# Mutating a nanobody at its interface with CbiX

The target is the cobalamin biosynthesis protein CbiX from Comamonas: MPSPSSATGLILLSHGSKDPVWRRNAEHLLAQVQQAQPAAAVACAYLDWCEPPLGPAVAQLLQSHPQLTHITIWPLLFGVGKHASEDIPALVEELAPRYPQLQLRIAPAMGEDARVIQLLADMAGGYLQGKLQG

The starting binder is a nanobody of 122 residues: QVQLQESGGGLVQAGGSLRLSCAASGNKIIDMPMGWYRQAPGKERELVAGIYMAKVFRYADSVKGRFTISRDNAKNTVYLQMNSLKPEDTAVYYCAVFVMTIFERWEITAYWGQGTQVTVSS

Modelled complex:
């Protein structure tokens, strides 16, 4: 796997929930990325209910990694809807003038990635064959 | 594609006023995020005032109460009214518009003007 650029950061953007256990999956992903790449500029952010929201998450990431020139926002959303088409772009548009030297990108949502869909299909096949325990 | 041209800079005595204009061509900039920035020699470029849609979202603390950002959508132009100018306001002033584009992913692209010099003498 290629190493991440030291000038590129990643925000794992989840919906959030009033139930704090919902953060567990995003935090597991963050931990695994950091384990594999200890110098990576990566953080979680949440659309609602959980800290931090996107703006503060970007600010903190830049504070800890001031050399960043690019941040990709990756929505950890399975479905594509209002968040992916309206809310996230609006948040990024509002944020951009505050960091004019930073290039902000919105990656396709998790559920739009063909590799993710293939993994889920393989797992479904395993459950149909009785080979996996959920 | 957006091209921005600033105008209205110049030499002014402390206490005076200037009005900067940022005219856009190529595309309409209605409702896009825009900012006025300044850069003094040896300093980093700083956001002075920002506007998104019809709403001002930021003034730098050093200019609050003295500067006003506004836009005229019919003229595709954003203004910075600068009152009670101080020598510390001396800088090159830039405008920028931030445009969300789509290719394989959504990406913000910044378009900058060339800058206009503001010099405030004591």
């Amino acid at each position: 796997m290629p190493s991440p650029s030291s000038a590129t950061g990643l925000i794992l953007l989840s919906h959030g929930s009033k139930d704090p256990v919902w953060r567990r999956n995003a935090e597991h992903l963050l931990a695994q990325v950091q384990q594999a790449q200890p110098a990576a500029a990566v953080a979680c952010a949440y659309l609602d209910w959980c800290e931090p929201p996107l703006g503060p998450a970007v600010a903190q990431l830049l504070q800890s990694h001031p050399q960043l020139t690019h941040i990709t926002i990756w929505p950890l959303l399975f479905g594509v809807g209002k968040h992916a088409s309206e809310d996230i772009p609006a948040l990024v548009e509002e944020l951009a003038p505050r960091y004019p030297q930073l290039q902000l990108r919105i990656a396709p949502a998790m559920g739009e990635d063909a590799r993710v869909i293939q993994l889920l299909a393989d797992m479904a096949g395993g459950y149909l064959q009785g080979k996996l325990q959920g | 594609q957006v091209q921005l041209q600033e105008s209205g800079g110049g030499l002014v005595q402390a206490g005076g006023s200037l009005r900067l204009s940022c005219a856009a061509s190529g595309n309409k900039i209605i409702d896009m995020p825009m900012g006025w920035y300044r850069q003094a020699p040896g300093k980093e470029r700083e956001l002075v005032a920002g506007i998104y849609m019809a709403k001002v979202f930021r003034y730098a603390d050093s200019v609050k109460g003295r500067f006003t950002i506004s836009r005229d959508n019919a003229k595709n132009t954003v203004y910075l009214q600068m009152n009670s100018l101080k020598p510390e306001d001396t800088a090159v002033y830039y405008c920028a518009v931030f445009v969300m584009t789509i290719f394989e992913r959504w990406e913000i692209t910044a378009y900058w003007g060339q800058g206009t010099q503001v010099t405030v003498s004591s």

Numbering is sequential along each chain and follows no antibody scheme. All structures and changes in binding are computed predictions, not measurements.

The site spans a target helix bearing Pro89, Val92, Glu93, Glu94, Ala96 and Pro97, and a strand bearing Gln103 to Ile106. The binder's CDR1 and CDR2 meet the helix, while CDR3 lies against it and pairs with the strand through backbone hydrogen bonds. Each mutant is built on the best design so far, the incumbent, and compared with it.

## The strand edge and neighbouring helix

Assuming the binder acquires M32A and R105F, the complex is predicted to be more stable. Binder Arg105 sits near the target's own Arg105, whereas phenylalanine packs against it, plausibly replacing repulsion with a favourable contact. Position 32 makes no steady contact in either form, though its contribution cannot be separated. Both mutations are carried forward.

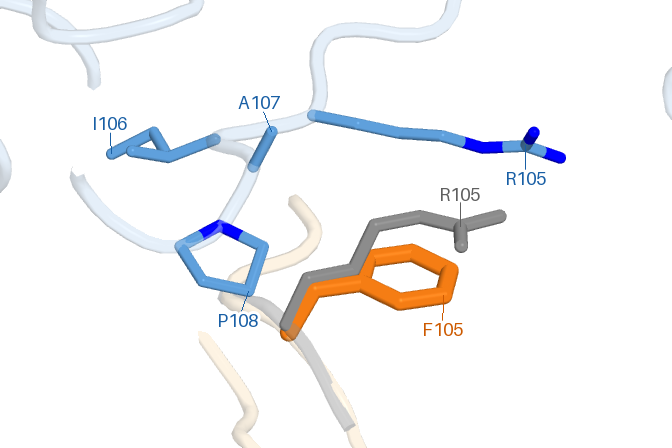
R105F beside target Arg105, Ile106, Ala107 and Pro108, with the old side chain gray, the new one orange and the target's residues blue. Dashes in these pictures mark polar contacts in a single prediction; a bond that most other predictions lack is treated as absent in the text.

For Y52L, V56R and W106I, the model expects binding to fall sharply, and it cannot place the mutant reliably. Leucine lacks the hydroxyl with which Tyr52 bonds to target Glu93, and isoleucine is smaller than the Trp106 that reaches target Pro89. Val56 has no lasting contact to lose.

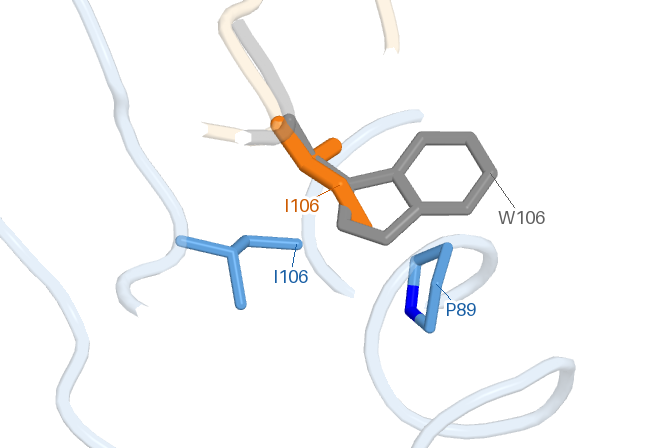
W106I with target Pro89 and Ile106.

The modelled grip of the P33A, F98L, F105Q mutant is far looser, with no dependable pose. In the incumbent, Pro33 and Phe98 both rest on target Pro97, and Phe105 on target Arg105. Removing three rings may thin the packing on helix and strand together.

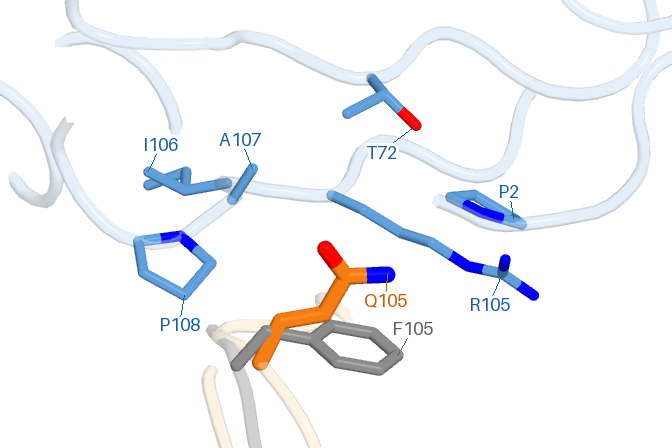
F105Q near target Thr72 and Arg105 to Pro108.

Y52F and I108L leave the nanobody a weaker binder in the prediction. Phe52 still lies against target Glu93 and Glu94 but loses the hydrogen bond. Leu108 keeps the backbone bonds to the strand, while its packing shifts from target Ala96 to Leu104. Either mutation could be responsible.

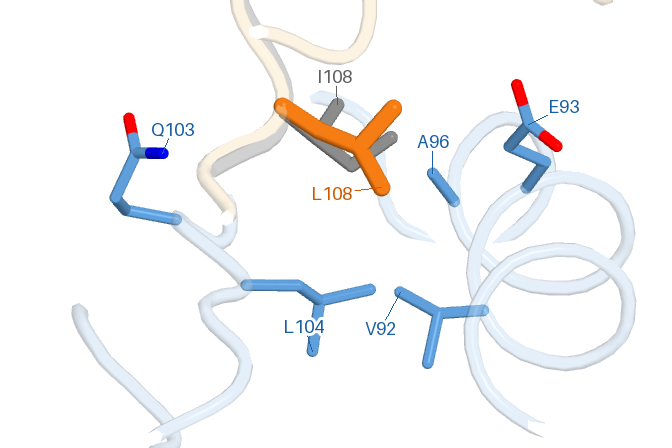
I108L among target Val92, Glu93, Ala96, Gln103 and Leu104.

## CDR2 and the binder's Glu107

For Y52Q, F57I and E107K, the computed result is a large loss relative to the incumbent, and the pose is uncertain. Two rings facing the helix disappear, as does the glutamate that hydrogen-bonds to target Gln103. The new lysine may also be repelled by target Arg105.

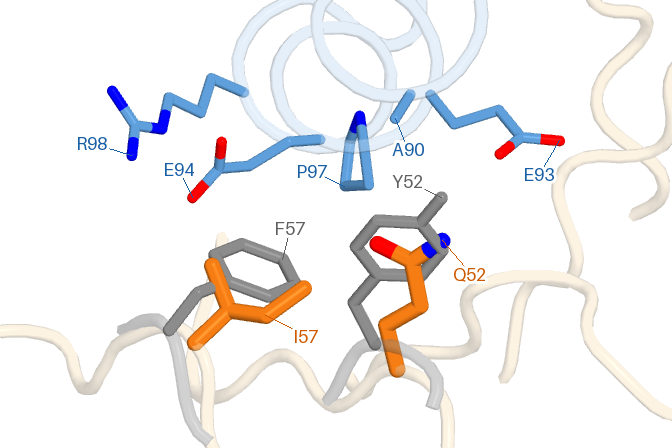
Y52Q and F57I laid onto the incumbent's pose, near target Glu93, Glu94, Pro97 and Arg98.

With F57R, F105M and E107L, the complex is expected to be much less stable, and no reliable arrangement emerges. The mutant gives up aromatic contacts with target Pro97 and Arg105, and a leucine side chain cannot hydrogen-bond to target Gln103.

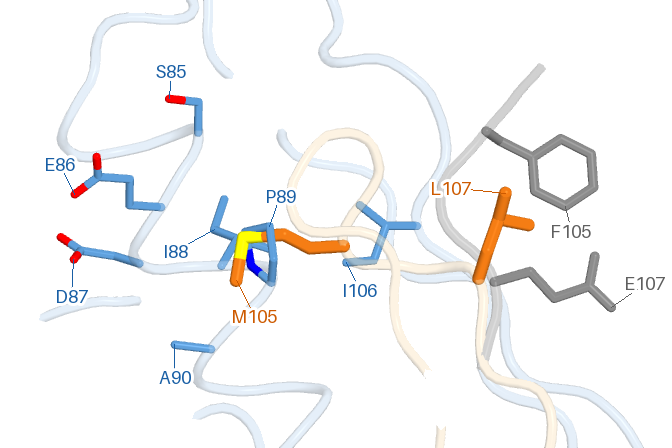
F105M and E107L laid onto the incumbent's pose, with target Ser85 to Ala90 and Ile106.

## Hydrophobic packing along the helix

For F98S, F105T and I108V, the model expects binding to drop steeply and settles on no pose. Phe98 covers target Ala96, Pro97 and Pro100, and Ile108 covers target Val92, Glu93 and Ala96. All three replacements are smaller and two are polar, so lost hydrophobic contact is a likely cause.

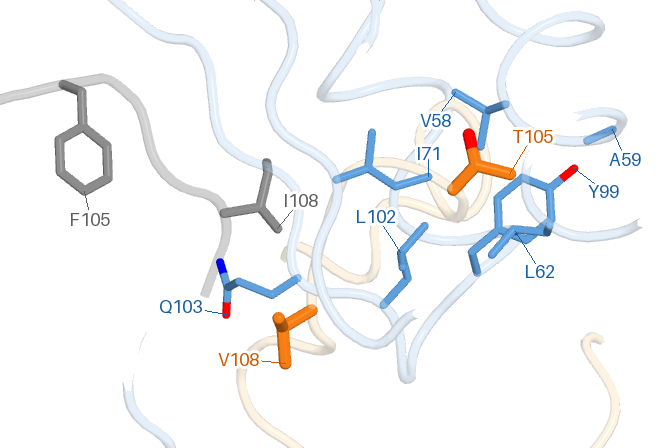
I108V and F105T laid onto the incumbent's pose, with target residues including Tyr99, Leu102 and Gln103.

The predicted hold of the Y52F, F98I mutant is much looser, and its placement is unresolved. The hydroxyl that bonds to target Glu93 and the ring over target Pro97 go together, perhaps leaving too little to anchor this design on the helix.

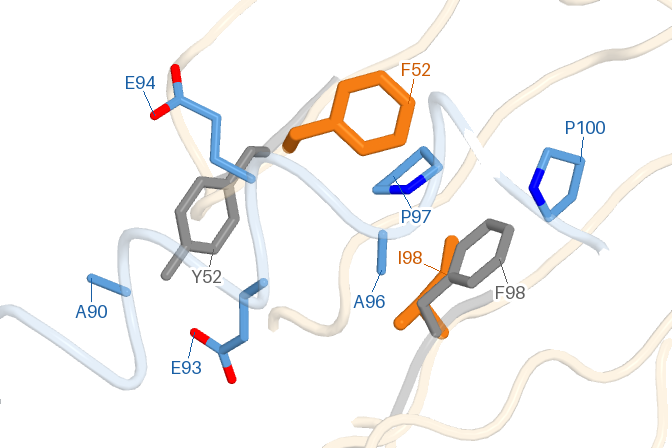
Y52F and F98I laid onto the incumbent's pose, near target Glu93, Glu94, Ala96 and Pro97.

F98M and I108L make a far weaker predicted binder, without a trustworthy pose. Both original side chains touch target Ala96 and both replacements are hydrophobic, which suggests that shape matters here as well as hydrophobicity.

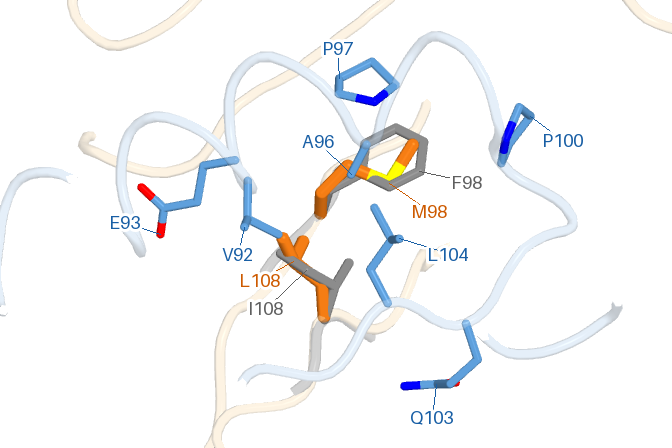
I108L and F98M with target Val92, Ala96, Pro97, Pro100 and Leu104.

For P33W and F98W, computed binding shows a large loss, and the model finds no convincing fit. Both positions already touch target Pro97, so two tryptophans may crowd the same small surface.

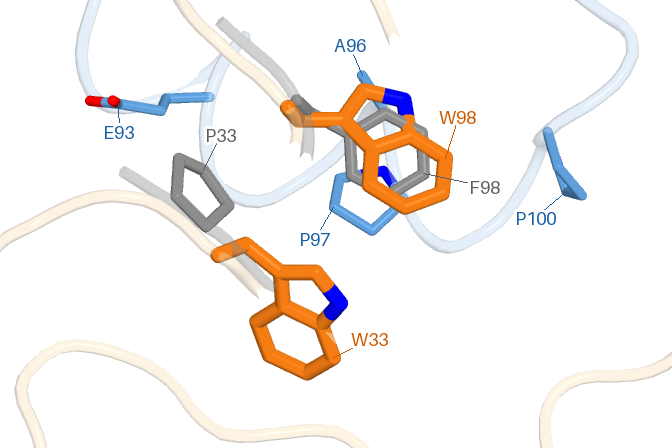
F98W and P33W beside target Glu93, Ala96, Pro97 and Pro100.

If the binder takes on P33R and F98M, the modelled complex is far less stable. Arginine could in principle pair with target Glu93, but there is no reliable structure to support this. Losing a rigid proline and a flat ring beside target Pro97 may outweigh any attraction.

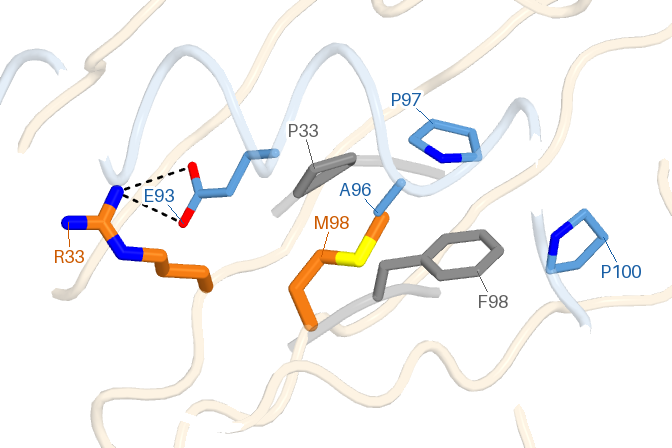
F98M and P33R beside target Glu93, Ala96, Pro97 and Pro100.

For F105K and I108Y, binding is expected to fall a long way, again with no settled pose. Lysine restores a positive charge next to target Arg105, and tyrosine may be too bulky for the space Ile108 occupies between helix and strand.

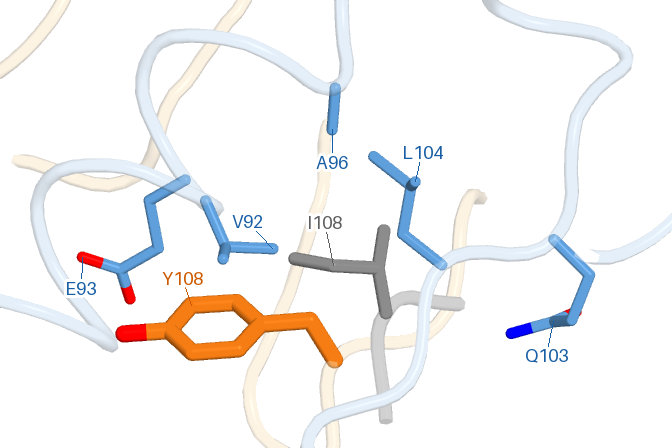
I108Y laid onto the incumbent's pose, among target Val92, Glu93, Ala96, Gln103 and Leu104.

## Around the target's Glu93

The predicted grip of the Y52F, M100R, W106I mutant is tighter than before. Where Met100 packs against target Pro89, Val92 and Glu93, Arg100 forms a salt bridge with that glutamate. Binder Ile106 loses the contact with target Pro89 but keeps the backbone bond to target Ile106. Phe105 spreads onto target Ile106 and Ala107, while Ile108 leaves target Glu93. Since Y52F and W106I both appear in earlier losses, the salt bridge is a plausible source of the gain, though it is not isolated. This mutant becomes the incumbent.

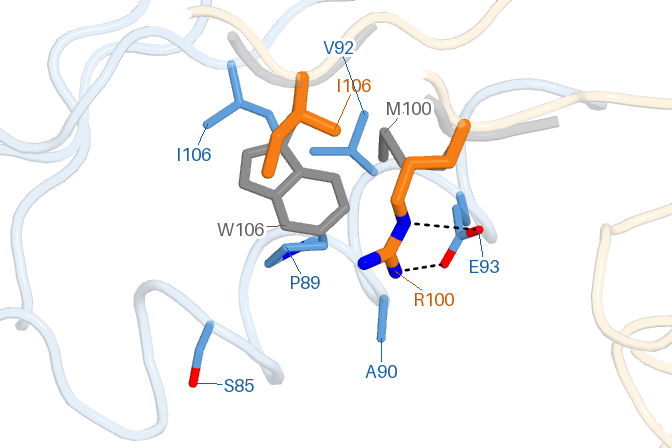
W106I and M100R with target Pro89, Val92, Glu93 and Ile106.

P33F, F105G and I108L leave a weaker binder in the model. Phe105 lies along target Arg105 to Pro108, a stretch that glycine only grazes. Phe33 keeps target Pro97 but loses Glu93, and binder Phe57 comes away from that proline. Leu108 gains packing on target Val92, Glu93 and Ala96, apparently too little to compensate.

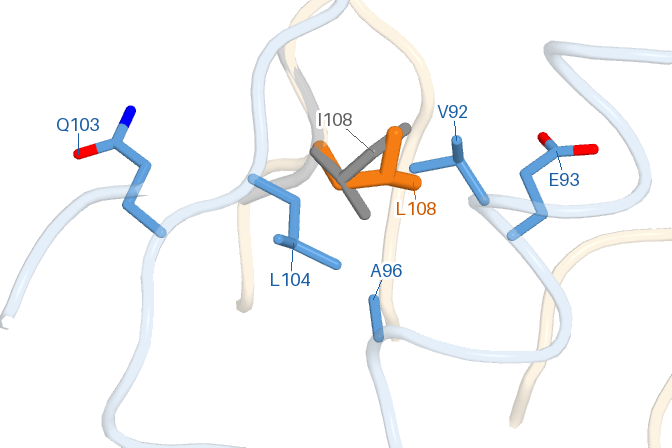
I108L with target Val92, Glu93, Ala96, Gln103 and Leu104.

For M53R and F98I, computed binding shows a gain over the incumbent, and both mutations are kept. Met53 has no steady contact, whereas Arg53 makes a second salt bridge to target Glu93, and binder Arg58 now pairs with target Glu94. Ile98 stays on target Pro97 and trades Ala96 and Pro100 for Glu93, while binder Tyr37 loses its hydrogen bond to the Pro97 backbone. Y52F and F98I, so costly together earlier, now coexist, perhaps because the salt bridges supply another anchor.

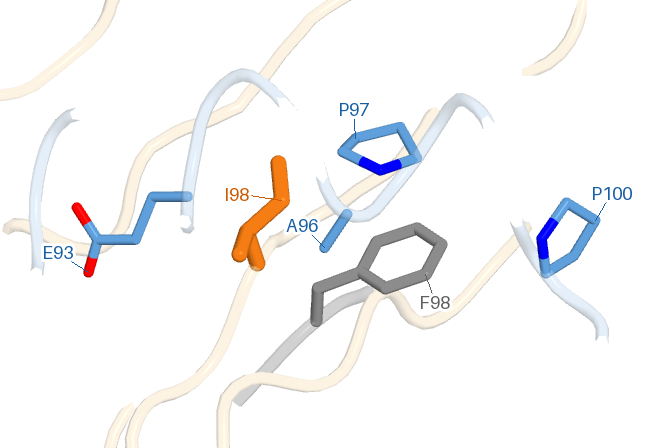
F98I beside target Glu93, Ala96, Pro97 and Pro100.

Assuming the binder acquires R53G and E104M, the complex is predicted to be far less stable, with no clear pose. Glycine removes a salt bridge and packing at target Glu93 and may loosen CDR2. Glu104 only brushes target Pro108, so R53G is the likelier cause, although the two are not tested apart.

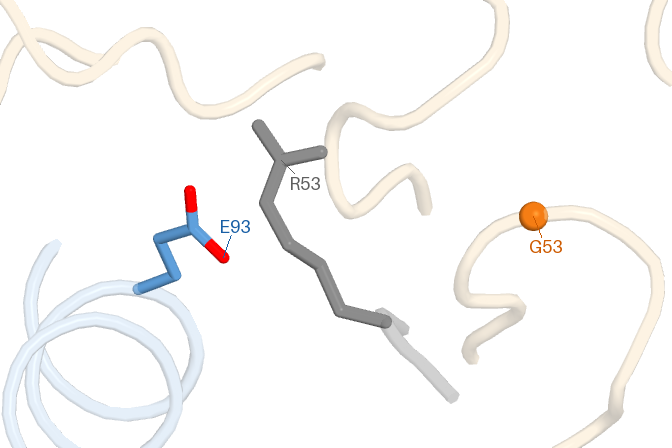
R53G laid onto the incumbent's pose, with target Glu93.

## The interface as a whole

The best design carries M32A, Y52F, M53R, F98I, M100R, R105F and W106I, and is predicted to bind far better than the start, with a confidently modelled interface: QVQLQESGGGLVQAGGSLRLSCAASGNKIIDAPMGWYRQAPGKERELVAGIFRAKVFRYADSVKGRFTISRDNAKNTVYLQMNSLKPEDTAVYYCAVIVRTIFEFIEITAYWGQGTQVTVSS

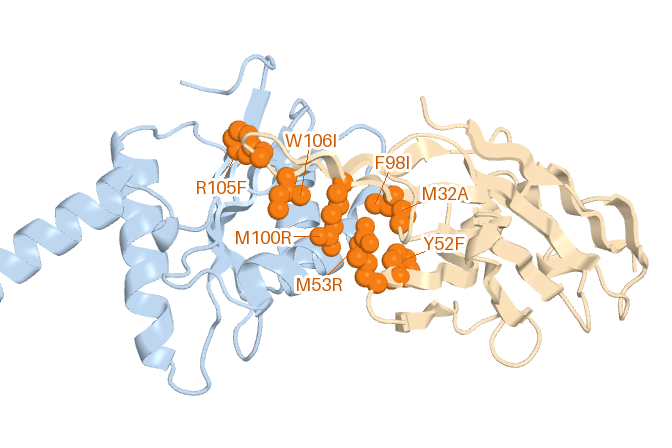
The final complex, with the target pale blue, the binder pale orange and side chains that differ from the start as orange spheres.

The predictions favour positive charge facing the acidic helix, with binder Arg53 and Arg100 on target Glu93 and binder Arg58 on target Glu94. Along the strand, they favour backbone pairing through binder positions 106 and 108, phenylalanine at 105 over target Arg105, and glutamate at 107 bonded to target Gln103. Binder Pro33, Ile98 and Ile108 supply compact packing on the helix, although isoleucine at 98 succeeds only alongside the added arginines.

The predictions disfavour positive charge at binder positions 105 and 107, loss of the Phe105 ring or of Arg53, and replacement of Pro33, Phe57 or Ile108. Because every mutant combines mutations, each of these preferences remains an inference.